The target was a transcriptional regulator of the AraC family from Pseudomonadota. Its binding site spanned several helices and the loops beside them, and combined charged side chains, small polar and hydrophobic residues, and accessible backbone groups.

Target sequence: MLRVARALIDDPADARAIDAWAALACVSERTLSRRFVEETGFSFRVWRQRAKLMRALEMLAEGQAVTTIALDLGYATASGFIALFRRTFGEPPAAYRADVIDAGRVDP

The binder was an antibody Fv, with residues numbered sequentially along its heavy and light chains.

Starting design: VH: QVQLQQSGPRLVRPSQTLSLTCAISGDSVSNSSALWSWIRQSPSRGLEWLGRTLAKNRYGNKYAVSVESRITVNPDTSRNQFTLQLNSVTPEDTALYYCARLRNSDYSIIGFDYWGQGTLVTVSS VL: QSALTQPASVSGSPGQSITISCTGTSSDVGRLRGIHWYQQHPDKAPKVLLYEASKRASGVSSRFSGSKSGNTASLTISGLQAEDQADYHCQSYGSNGRGVFGGGTKLTVL

All structures and changes in binding described here were computed, and none was checked by experiment. Each candidate was made from, and compared with, the working design, meaning the best design up to that point.

The first candidate combined heavy N57H in CDR-H2 with heavy D106M in CDR-H3, and predicted affinity decreased. Heavy N57 had rested against target E62, while heavy D106 had formed a salt bridge with target R97 and a hydrogen bond to the backbone of target V66. Methionine cannot replace that charge pairing, a plausible cost, although the candidate could not be placed reliably on the target.

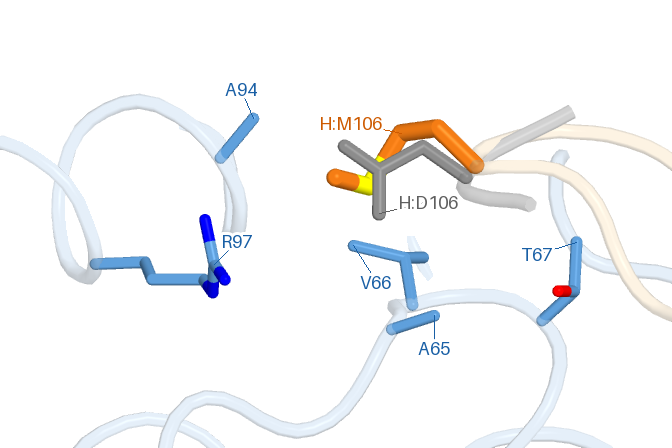
Heavy D106M is shown near target V66 and R97, with the old side chain gray, the new one orange and target residues blue. Each close-up shows one of several predicted models, with close polar atoms joined by dashes; the text follows the consensus of the predictions, so the two can differ.

Heavy R52N and Y59A, both in CDR-H2, were expected to reduce affinity. Heavy R52 had made a salt bridge with target D72, and heavy Y59 had lain against target R55. The new binding geometry was uncertain, but the shorter, neutral side chains probably gave up both interactions.

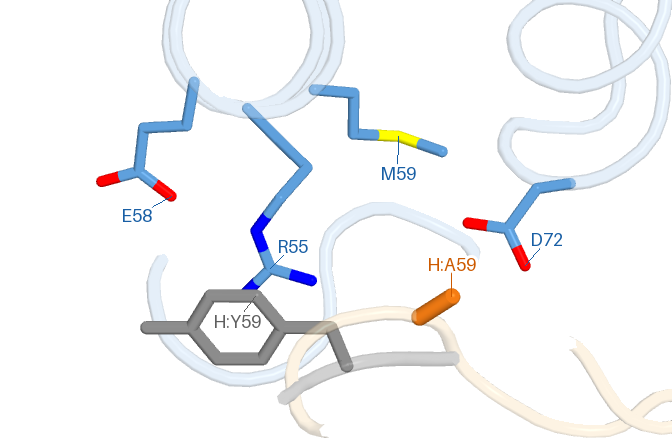
Heavy Y59A is shown with target R55, E58, M59 and D72.

With heavy S32N in CDR-H1 and heavy R52A, predicted affinity decreased. The serine had hydrogen-bonded to the backbone of target G63, and no dependable model showed whether asparagine could do so. Alanine left target D72 without its arginine partner, a loss shared with the preceding candidate.

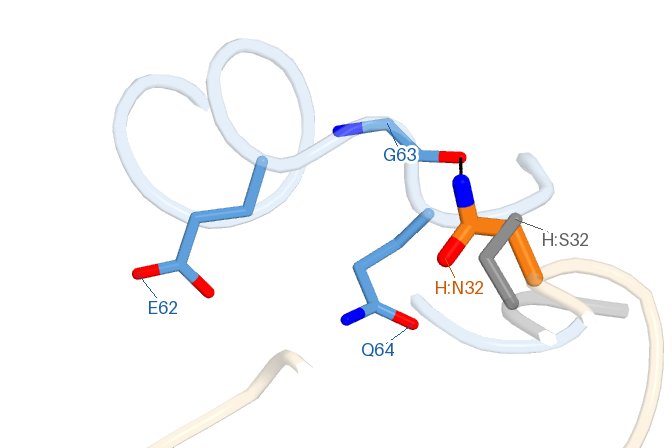
Heavy S32N appears beside target E62, G63 and Q64.

Pairing heavy Y59Q with light L32F in CDR-L1 left predicted affinity essentially unchanged, and neither edit was kept. Light L32 had packed against target T77 and A78. Phenylalanine preserved its hydrophobic character, but with the new contacts unresolved, the two edits could have been individually harmless or could have offset each other.

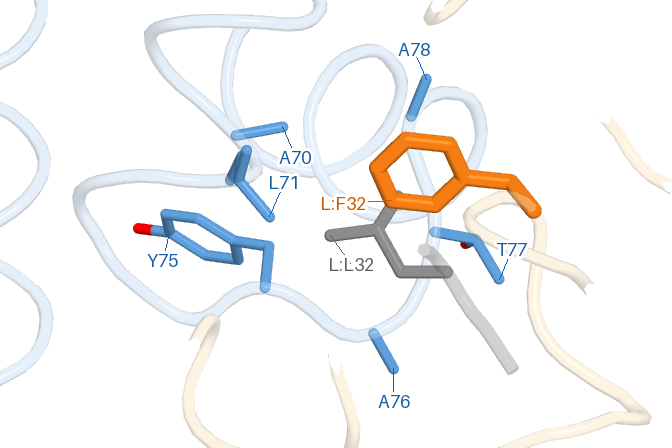
Light L32F is drawn with target L71, T77 and A78.

Heavy Y59R together with heavy D106I was expected to reduce affinity. The former put a positive charge where tyrosine had met target R55, and the latter removed the acidic partner of target R97. Poorer charge complementarity was a reasonable inference, though no reliable bound arrangement supported it.

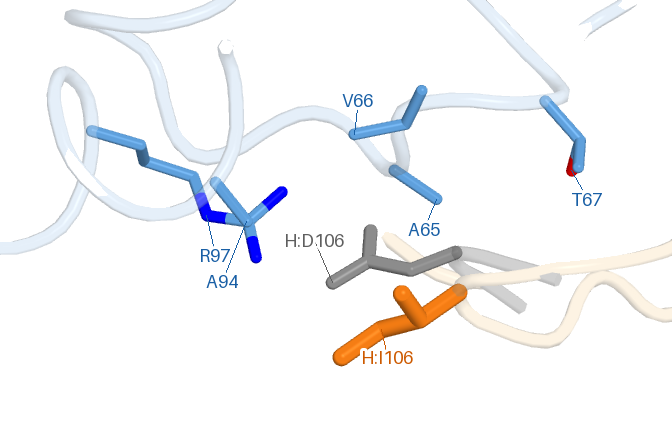
Heavy D106I is overlaid on the working design's pose near target V66 and R97.

Light L32G alone decreased predicted affinity. Glycine had no side chain to set against target T77 and A78 and may also have loosened the loop. The resulting contacts were uncertain, but this time the cost could be assigned to one position.

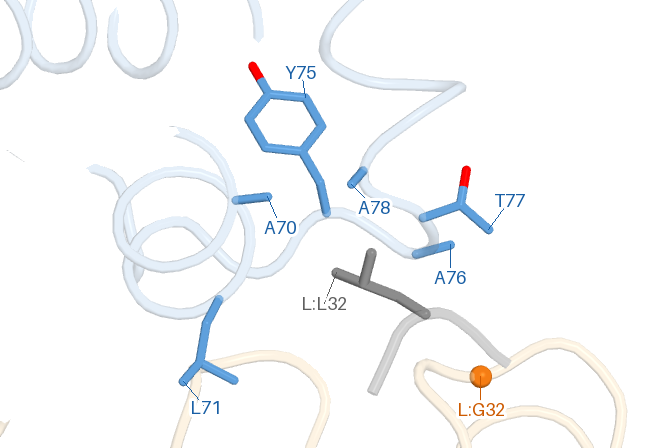
Light L32G is superimposed on the working design's pose beside target T77 and A78.

For heavy Y59N with heavy L102Y in CDR-H3, predicted affinity decreased. Asparagine removed the ring that had met target R55, whereas heavy L102 had lacked any consistent target contact. Lost packing or a disturbed CDR-H3 could have been responsible, and the model was too uncertain to distinguish them.

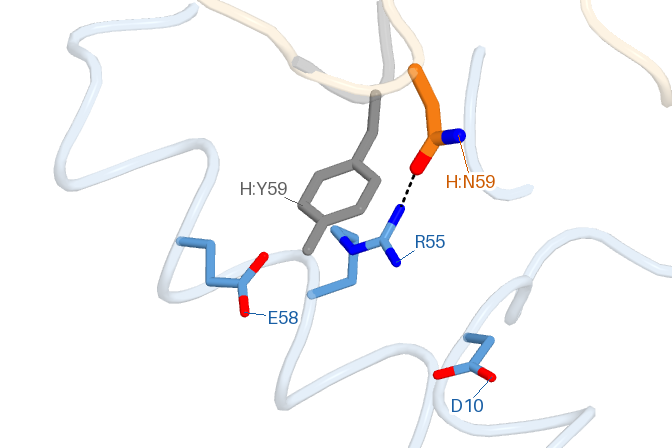
Heavy Y59N is shown with target D10, R55 and E58.

Light L32N and the CDR-L3 edit light G97Y were expected to reduce affinity, so the starting sequence remained the working design. A polar amide replaced the leucine beside target T77 and A78, and a bulky ring replaced a glycine that had only grazed target L71. Weaker packing and crowding were both possible, but the new interface was poorly defined.

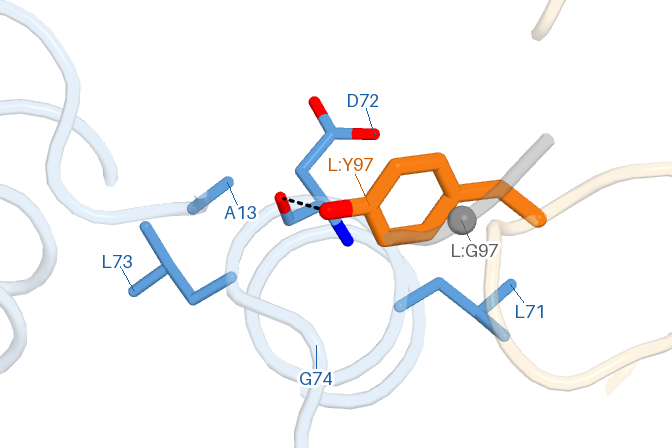
Light G97Y appears near target L71, D72 and G74.

Heavy S105Y in CDR-H3 produced a large increase in predicted affinity, and this candidate became the working design. Both serine and tyrosine hydrogen-bonded to target T67 through their own backbone, so the local contact did not explain the gain. Elsewhere, heavy N57 acquired packing and a hydrogen bond with target Q64, and heavy Y59 gained a hydrogen bond to target E58. The edit may therefore have acted indirectly, by changing how CDR-H2 settled on the target.

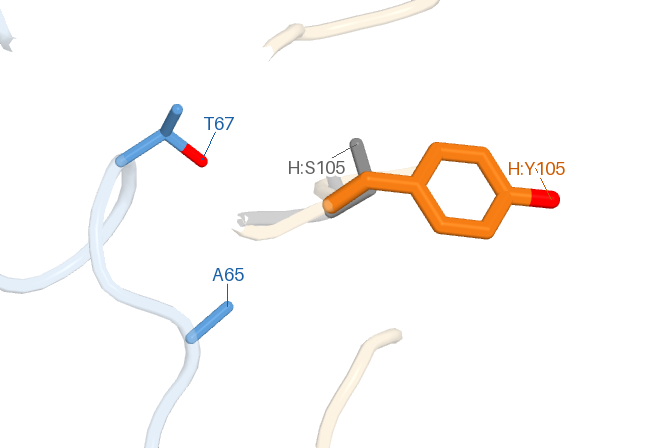
Heavy S105Y is drawn beside target A65 and T67.

Heavy S32A with heavy N57Y made no appreciable difference to predicted affinity and was not carried forward. Alanine lost the hydrogen bond to the target G63 backbone and only brushed that region. Tyrosine gave up target Q64 and lay against target E58, M59 and E62. Meanwhile, target E58 exchanged its hydrogen bond with heavy Y59 for a salt bridge with heavy R58, suggesting that gains and losses roughly balanced.

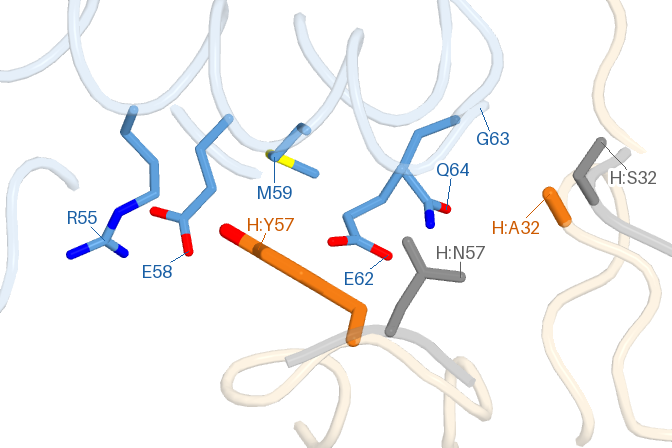
Heavy N57Y and S32A are shown with target E58, M59, E62, G63 and Q64.

Light R31V and G34Y, both in CDR-L1, were expected to enhance affinity and entered the working design. Valine, like the arginine before it, made only glancing contact with target A76. Light G34 had made no persistent contact, whereas the tyrosine packed against target L71 and hydrogen-bonded to the backbone of target A78. A ring bearing a hydroxyl suited this mix of hydrophobic surface and exposed backbone, although its contribution was not separated from that of valine.

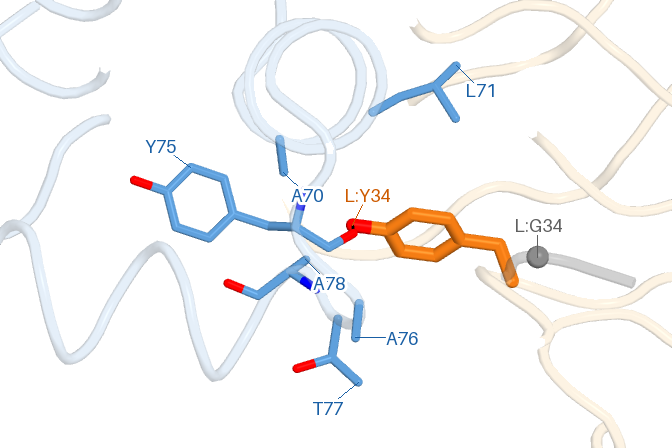
Light G34Y appears among target L71, Y75, A76, T77 and A78.

When heavy N57L and Y59W were introduced, predicted affinity decreased. Leucine contacted target M59, E62 and Q64, and tryptophan contacted target R55 and E58, but the hydrogen bonds to target Q64 and E58 disappeared. Heavy L54 also lost its packing against target Q64, and the heavy R58 backbone lost a hydrogen bond to target E62. Added hydrophobic surface apparently failed to compensate on this polar patch.

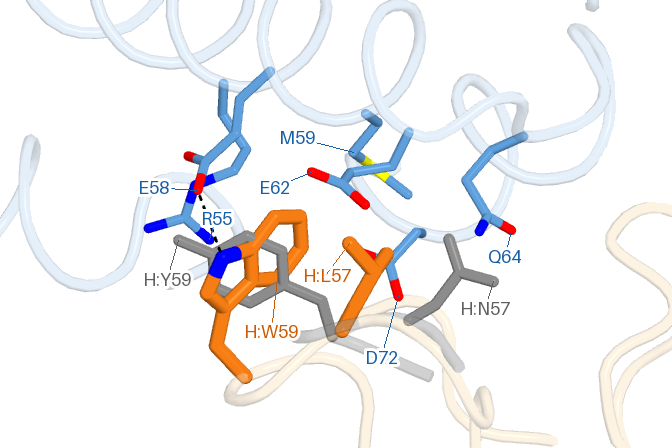
Heavy Y59W and N57L are drawn with target R55, E58, M59, E62 and Q64.

Heavy Y59Q, now combined with heavy S108L in CDR-H3, was expected to reduce affinity. Glutamine kept neither of the tyrosine's contacts with target R55 and E58, while leucine, like serine, merely skimmed target T67. Heavy N57 left target Q64 to hydrogen-bond with target E62, which lost its bond to the heavy R58 backbone. These changes pointed to disruption around CDR-H2, without excluding a cost from the leucine.

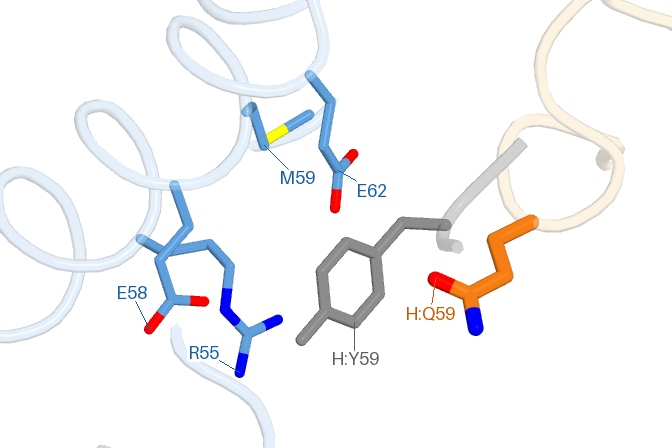
Heavy Y59Q is shown near target R55, E58, M59 and E62.

With heavy S32D and Y105T, predicted affinity increased, and both edits were retained. Aspartate stayed at the fringe of target G63 and A65, as serine had in the working design. Threonine kept the existing backbone hydrogen bond to target T67 and also showed a backbone-to-backbone bond with it, although heavy Y107 lost contact with target I82. The β-branched side chain may have favored a suitable loop conformation, but neither edit was tested alone.

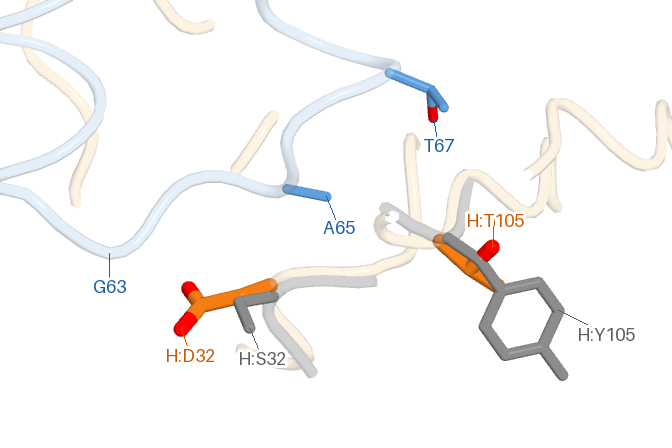
Heavy Y105T and S32D appear with target G63, A65 and T67.

This candidate was the best overall, differing from the start by heavy S32D and S105T and light R31V and G34Y. Its predicted affinity was far higher than that of the starting design, and its interface was modeled with moderate confidence.

Final design: VH: QVQLQQSGPRLVRPSQTLSLTCAISGDSVSNDSALWSWIRQSPSRGLEWLGRTLAKNRYGNKYAVSVESRITVNPDTSRNQFTLQLNSVTPEDTALYYCARLRNTDYSIIGFDYWGQGTLVTVSS VL: QSALTQPASVSGSPGQSITISCTGTSSDVGVLRYIHWYQQHPDKAPKVLLYEASKRASGVSSRFSGSKSGNTASLTISGLQAEDQADYHCQSYGSNGRGVFGGGTKLTVL

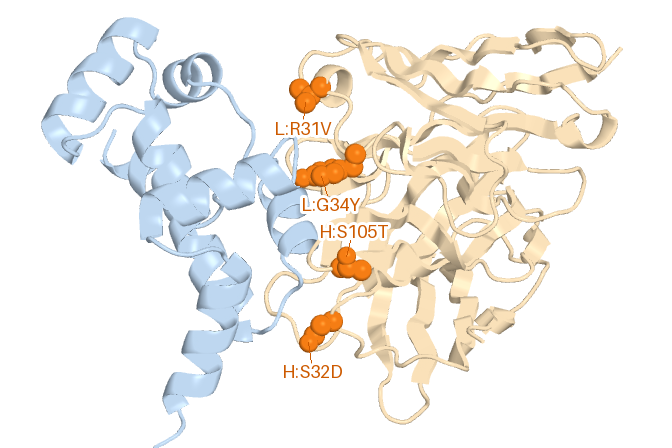
The whole final complex is shown with the target pale blue, the binder pale orange and side chains that differ from the start as orange spheres.

Overall, the predictions favored a binder that held target V66, T67, T68 and L71 with CDR-H3 and met the flanking charges with opposite ones. Heavy N104 hydrogen-bonded to target T68, heavy I109 packed against target T67 and L71, acidic heavy D106 paired with target R97, and basic heavy R52 paired with target D72. Heavy position 105 bound through its backbone, with tyrosine preferred to serine, and threonine preferred further when accompanied by heavy D32. On the light chain, the models favored a hydrophobic residue at position 32, V31 together with Y34, and the aromatic rings of Y34 and Y93 against target L71. In CDR-H2, they favored side chains able both to pack and to hydrogen-bond, namely heavy N57 at target Q64 and heavy Y59 near target R55 and E58. The changes to avoid, judged mostly from paired edits, were removing the charge of heavy R52 or D106, replacing light L32 with glycine or asparagine, and trading the CDR-H2 hydrogen bonds for hydrophobic bulk alone.